The target is a DUF4303 domain-containing protein.

Target sequence: MLAGRALSAKSHLDTQTGWVIALSEPYSALLRLQLRHEDLSRWLAAPLPSPSRWSDWRCIAGPWRLGNGECLASSSDEALDELLIACQALLARYPDNRAALKAFLASAQAENIQVAAYDRTGTHFVAGSLTYSESLYDLIAFLAVARGAADFLKAGDHGVALVHDYLWAEEGERETVAAIALAGQGESGFLSSTDLDTAAAPFDALVEAMLEAEDDPAFQPRNQLDQL

Starting nanobody, numbered sequentially along the chain: QVQLVESGGGLVQAGGSLRLSCAASGRTSSLHAMGWFRQAPGKERESVAAIILREGLTHYADSVKGRFTISRDNSKNTVYLQMNSLKPEDTAVYYCAASKGLRIMRISEIDYWGQGTQVTVSS

Predicted complex (target, then binder):
Amino acid sequence: MLAGRALSAKSHLDTQTGWVIALSEPYSALLRLQLRHEDLSRWLAAPLPSPSRWSDWRCIAGPWRLGNGECLASSSDEALDELLIACQALLARYPDNRAALKAFLASAQAENIQVAAYDRTGTHFVAGSLTYSESLYDLIAFLAVARGAADFLKAGDHGVALVHDYLWAEEGERETVAAIALAGQGESGFLSSTDLDTAAAPFDALVEAMLEAEDDPAFQPRNQLDQL
Amino acid sequence: QVQLVESGGGLVQAGGSLRLSCAASGRTSSLHAMGWFRQAPGKERESVAAIILREGLTHYADSVKGRFTISRDNSKNTVYLQMNSLKPEDTAVYYCAASKGLRIMRISEIDYWGQGTQVTVSS
């Protein structure tokens, strides 16, 4: 397969048994940043980072298979580099982080339950979709854009980027596929399993608000990226 | 309060089909998700299928994928479970479930349950 192959962690459709839900369900992808409005605007206007800036992408949980059949968690450096090159090519289409986020949230899967809003009183930005994507390429693209925001955080500012299964995880199943803490001076890193519940908790209120967004003035419009 | 009433259960031969219905009444505007669970004798209640009511997103247990289809009619506050290619192991009491949140696959997050309808698949 040439460039752009996206692989589900699950098997494919068997035409003999008809359409089986072998396709992955989309994950939620959410970002919360505590930062001043001016810093948010500078990040949104800035060029996108390269995913190769970080070497910890194997920390993304789940049974991901790469184009050569390797599992992500134990992948060779060559296979990971090929994955990241493809992600970088995807991101190169966008002139800045605003354009990338608009495209991510406008996708056919994401547009049904999405938000991008800044609360000046609480000085925080939230963005994301409950139905973002099932593609490892798309998950890395979202997380890379989110991690680039760390360059715009001041001392005391912080953020969390979350790839999470809000819709379909059963009790006892892993809900969070990736959680990345963002801190000032461009620092970011994957959170350990012991920190995940704490990192996800602020998103519970956001998820409830996304369900009711058409009735909530704080989310009118739901996607405020053009105004920020 | 929400009340859930199932119908459509019964006896059917293996390979046959049944269609279950679950009608919701009461304060249904608070519901975000509905689904079907089943419980066979001596087993724990397990998820079968779920739907996010406004967006129409669906999910299925692996054991029923390709054979069962969940759908909704929001104008009647009703969800359906079309069960095709039934097997004896599908024999169970089928319960309708509804939640005010999105986490319908988590039994602890379910706010309302129906009384259940028996499905028996004979070999």

All structures and changes in binding described here were computed, not measured.

## Trial 1: L57N + S108N

In terms of predicted binding, L57N + S108N was a step backward from the starting design. L57 in the nanobody's CDR2 had rested against target T131, and S108 in CDR3 had hydrogen-bonded to target E171. The variant could not be placed reliably. Asparagine may have been too polar at the first position or too long at the second, but the effects could not be separated.

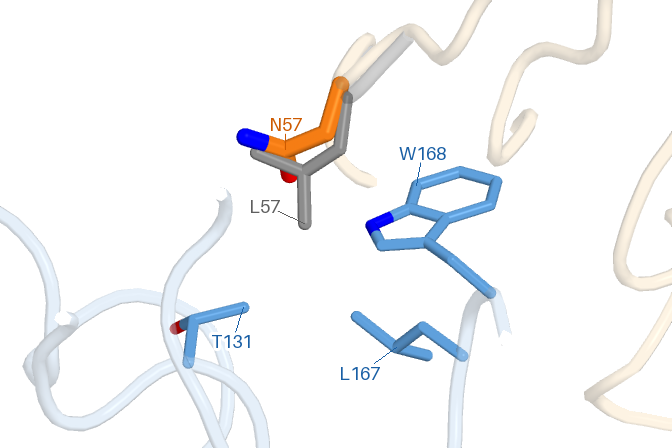
L57N overlaid on the starting pose near target T131, L167 and W168, with the old side chain gray, the new one orange and target residues blue. Dashes in these pictures mark polar contacts in a single prediction; the text follows the consensus of the predictions, so the two can differ.

## Trial 2: L102Y

The predicted effect of L102Y on affinity was beneficial. The CDR3 leucine had lain against target L167 and L211, whereas tyrosine spanned loop residue Y166 and helical residues V207, E208 and L211. Its ring probably covered this largely hydrophobic patch more fully. Elsewhere, nanobody H32 gained contact with target E212, and R54 formed a salt bridge with target D215. This variant became the baseline.

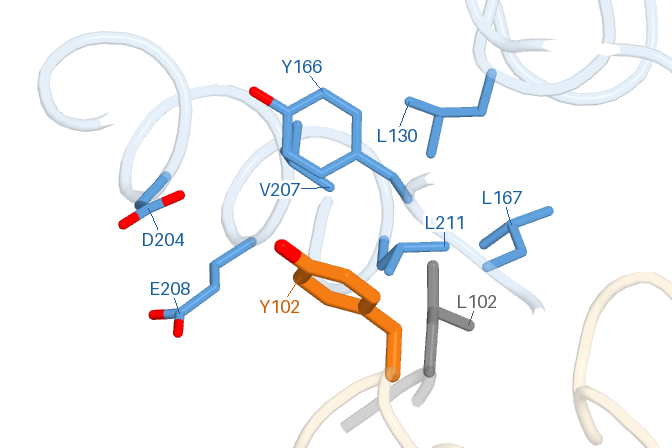
L102Y beside target Y166, L167, V207, E208 and L211.

## Trial 3: I52L + L57Q

Consider I52L + L57Q, which tended to worsen modelled binding. In the baseline's CDR2, I52 leaned on target W168, and L57 sat among target I113, T131 and W168. No dependable pose emerged for the variant. An amide probably suited that mostly nonpolar site poorly, although shifting the branch point at position 52 could also have hurt.

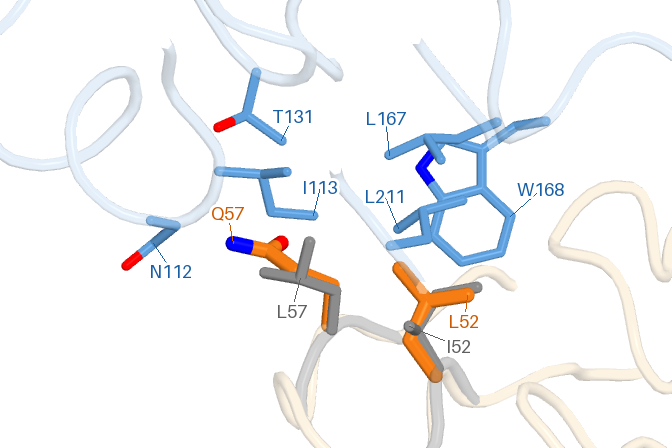
I52L + L57Q overlaid on the baseline pose near target I113, T131 and W168.

## Trial 4: E55Q + L57Y

Our calculations indicated that E55Q + L57Y disfavored complex formation. In CDR2, Q55 kept the glutamate's contact with target I113 and added a hydrogen bond to target E214. Y57, however, retained only T131, losing I113 and W168, and the nanobody shifted. The ring may have been too bulky for the leucine's niche, and the new hydrogen bond did not rescue the pair.

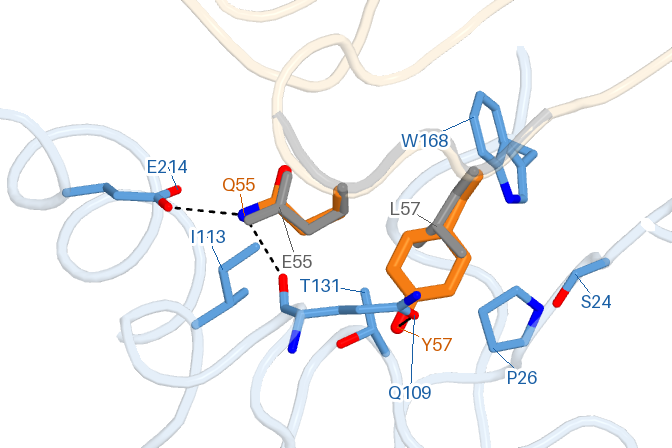
E55Q + L57Y near target I113, T131, W168 and E214, with the old binder overlaid on the new pose.

## Trial 5: Y102L + M105F

For predicted binding, Y102L + M105F lost ground against the baseline. Leucine returned to target L167 and L211, giving up Y166, V207 and E208. Nearby in CDR3, M105 had touched target W168 and E170, but phenylalanine kept only E170. The pose moved: nanobody H32 lost target E212, while L57 and R103 picked up target Q109 and Y166, respectively. Since this undid the gain of trial 2, the cost of M105F itself remained uncertain.

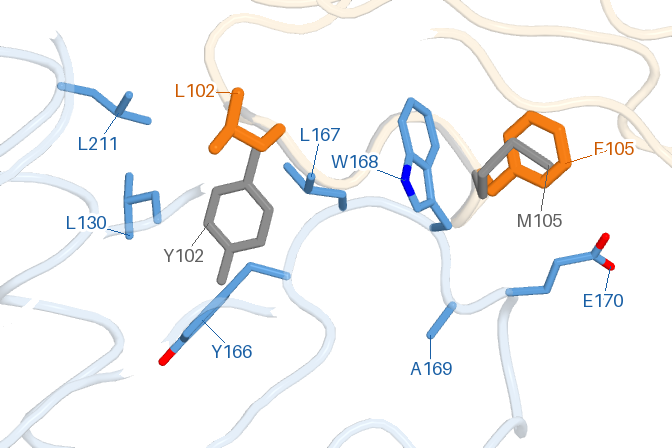
Y102L + M105F near target Y166, L167, W168, E170 and L211, with the old binder overlaid on the new pose.

## Trial 6: T58W + H59V + M105Y

The expected effect of T58W + H59V + M105Y on affinity was strongly detrimental. In CDR2, T58 had only grazed target E25 and W168, while H59 lay against both and hydrogen-bonded to E25. The variant had no trustworthy pose. Valine could not make that side-chain hydrogen bond, and tyrosine may have fitted against W168 less readily than flexible M105, but no single culprit could be identified.

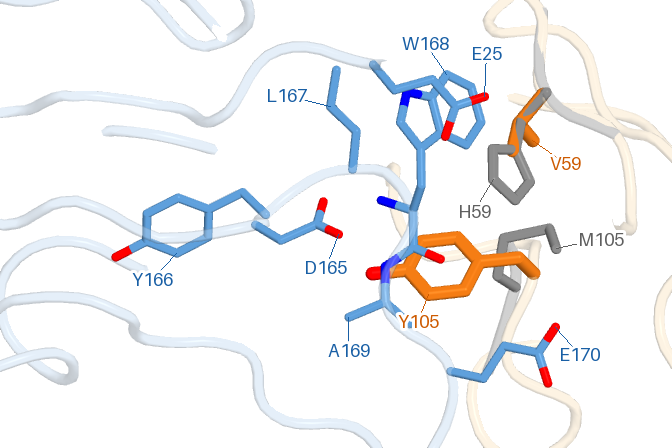
H59V + M105Y overlaid on the baseline pose near target E25, W168 and E170.

## Trial 7: K100L + Y102N + R106Y

The CDR3 combination K100L + Y102N + R106Y tended to worsen predicted binding severely. K100 had made no consistent target contact, but Y102 had covered the patch around target V207 and L211. R106 had run along target E170 and E171 and formed a salt bridge with E175. No convincing complex was found, plausibly because both a broad ring and a complementary charge were removed.

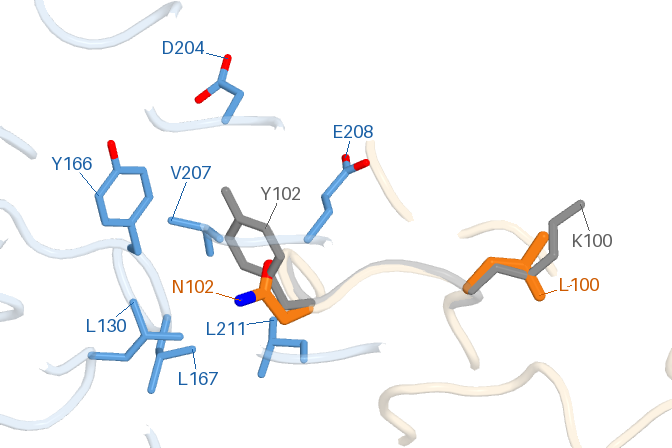
K100L + Y102N overlaid on the baseline pose near target Y166, V207, E208 and L211.

## Trial 8: R103D + S108E

By our calculations, R103D + S108E strongly disfavored complex formation. In CDR3, R103 had formed a salt bridge with target D204, and S108 had held target E171 through hydrogen bonds, including backbone bonding. The variant's placement was unresolved. Both mutations put carboxylates where the target already presented them, making repulsion a likely explanation.

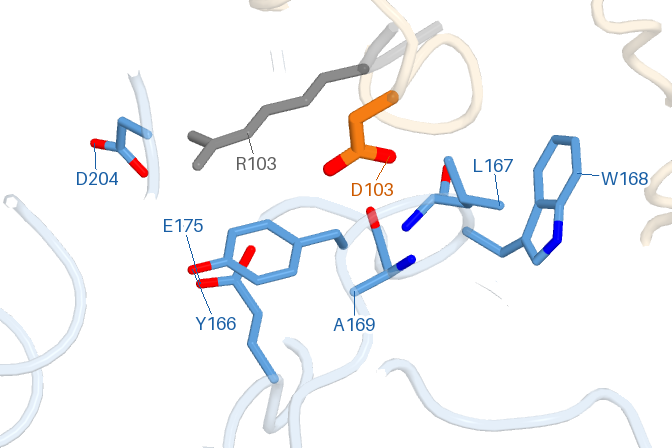
R103D overlaid on the baseline pose near target Y166, E175 and D204.

## Trial 9: R54T + R106I

In terms of modelled binding, R54T + R106I was a large step backward. Nanobody R54 had paired with D215 on a target helix, and R106 with E175 on a target loop. Neither shorter, neutral replacement could form a salt bridge, and no reliable pose remained. This suggested that at least one arginine mattered against the acidic surface.

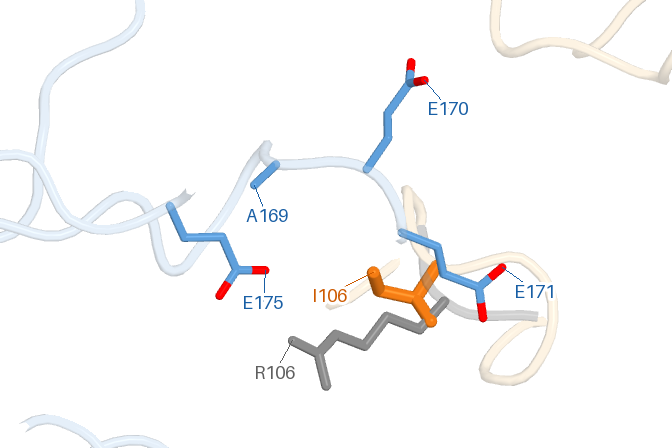
R106I beside target E170, E171 and E175.

## Trial 10: L57K

The computed effect of L57K on affinity was highly detrimental. The leucine had nestled among target I113, T131 and W168, whereas the lysine variant could not be positioned with confidence. As the only mutation, it showed how sensitive this position was. Partly burying a charge in nonpolar surroundings was probably costly, despite the acidic residues elsewhere on the target.

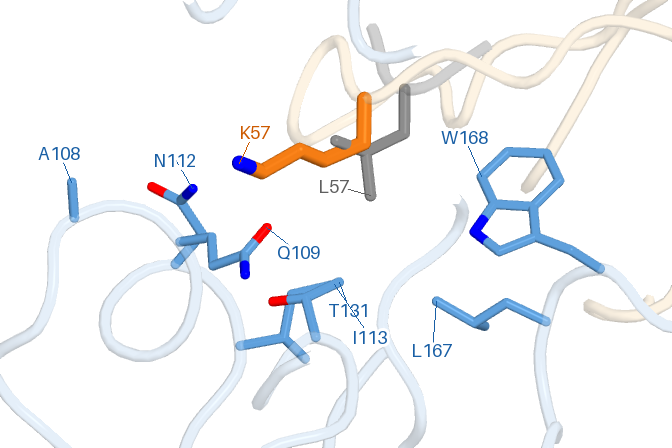
L57K beside target N112, I113, T131 and W168.

## Trial 11: I52V

Consider I52V, which tended to weaken predicted binding. Valine still touched target W168, but nanobody M105 lost its contact with target E170. Isoleucine's extra carbon may have helped seat the nanobody against this loop, although the contacts did not reveal how.

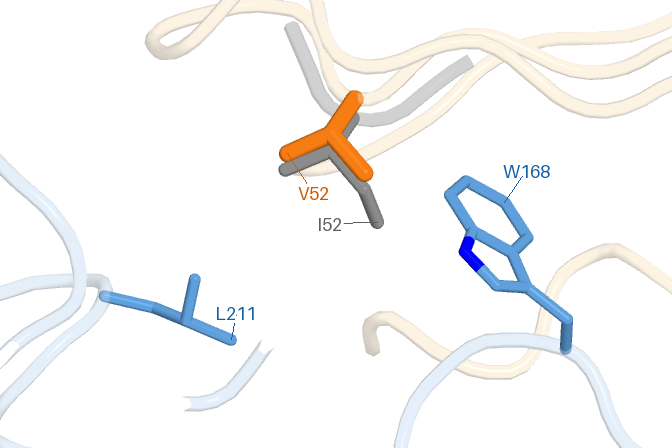
I52V beside target W168 and L211.

## Trial 12: I52F + E55D + Y102D

Our calculations indicated that I52F + E55D + Y102D heavily disfavored association. The original residues had contacted target W168, I113 and the patch around V207, respectively, and the variant gave no credible pose. Aspartate at 102 would have put a negative charge beside hydrophobic residues and target E208. Crowding by F52 or the shorter reach of D55 could also have contributed.

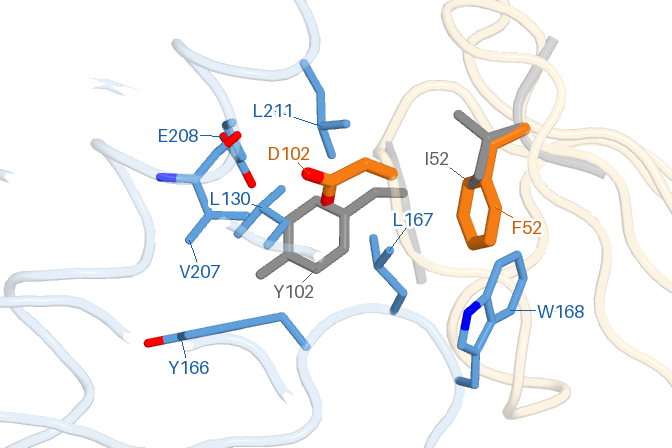
I52F + Y102D overlaid on the baseline pose near target Y166, W168, V207, E208 and L211.

## Trial 13: H32R + L57V

For predicted binding, H32R + L57V was a large improvement over the baseline. In CDR1, histidine had simply rested against target E212, whereas arginine formed salt bridges with E208 and E212, about a helical turn apart. V57 kept target I113, T131 and W168 and added N112. Better charge pairing and a snugger nonpolar fit were both plausible, and neither mutation was tested alone. The pair was carried into the new baseline.

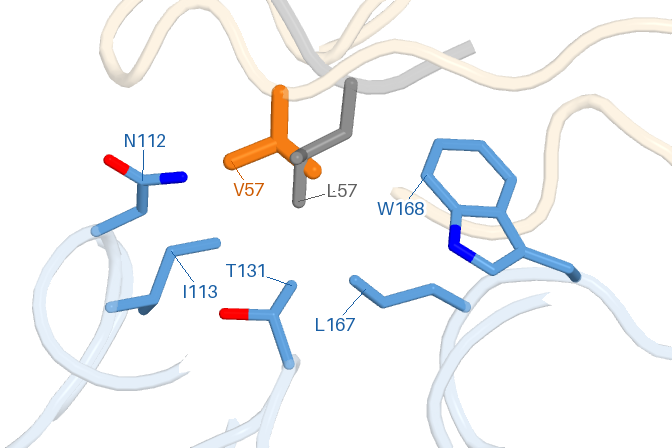
L57V beside target N112, I113, T131 and W168.

## Trial 14: R54G + R103M

The predicted effect of R54G + R103M on affinity was sharply detrimental. Nanobody R54 had still paired with target D215, while R103 now only brushed target Y166. The variant lacked a dependable pose. Losing the salt bridge was a plausible cause, consistent with trial 9, although glycine could also have loosened CDR2, and R103's charge may have mattered at a distance.

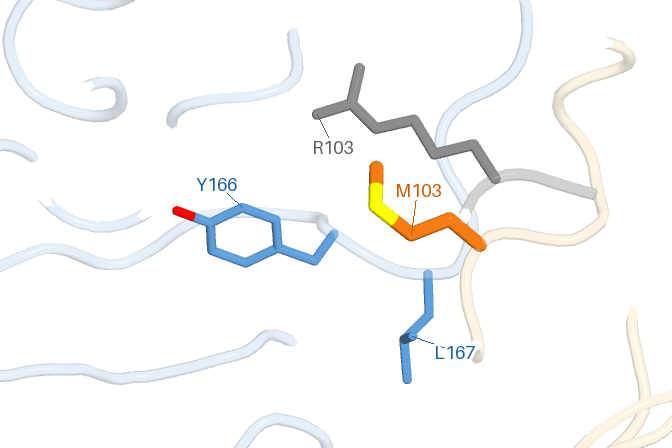
R103M beside target Y166 and L167.

## Trial 15: H59W + S99A + I107M

The combination H59W + S99A + I107M tended to improve modelled binding. Tryptophan lay against target E25 and W168, as histidine had. In CDR3, position 99 still made no consistent target contact, and position 107 still only skimmed target E171. The contacts therefore did not explain the gain. A larger ring against W168 or a better-supported CDR3 might have helped, and all three mutations were kept.

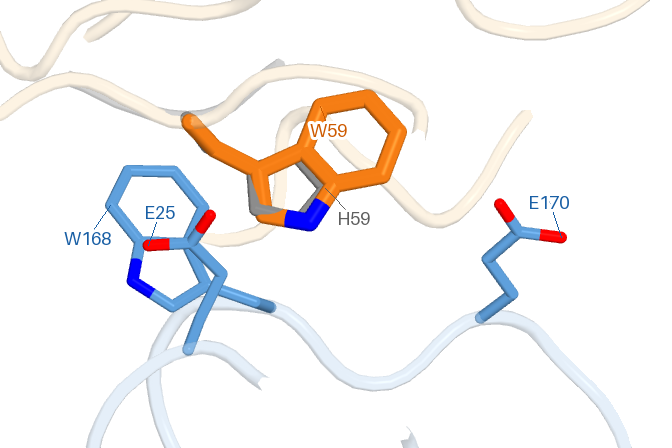
H59W beside target E25, W168 and E170.

## What the target wants

The best design carried H32R + L57V + H59W + S99A + L102Y + I107M. It was predicted to bind far better than the starting nanobody, with a confidently modelled interface.

Final nanobody: QVQLVESGGGLVQAGGSLRLSCAASGRTSSLRAMGWFRQAPGKERESVAAIILREGVTWYADSVKGRFTISRDNSKNTVYLQMNSLKPEDTAVYYCAAAKGYRIMRMSEIDYWGQGTQVTVSS

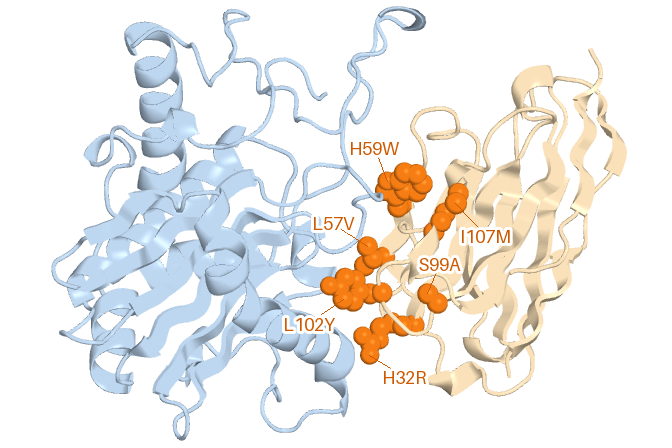
The whole final complex, with the target pale blue, the nanobody pale orange and side chains that differ from the start as orange spheres.

The predictions favored closely fitted nonpolar side chains around target W168: isoleucine at nanobody position 52, compact valine at 57, an aromatic ring at 59 and flexible methionine at 105. At 102, they preferred tyrosine to leucine against target Y166, L167, V207 and L211. Only the preferences at 52 and 102, and the rejection of lysine at 57, rested on single mutations.

Around this core, the favored design met target acids with arginines: R32 with E208 and E212, R54 with D215, and R106 with E175. Nanobody S108 and framework S47 hydrogen-bonded to target E171 and E170, respectively. Framework K65 paired with target E25, and nanobody E55 lay against target I113.

The predictions argued against charged, polar or bulky residues at 57, and against shortening I52. Combinations that removed interface arginines, replaced Y102, put rings at 105 or pointed carboxylates at the target's acidic residues were also disfavored.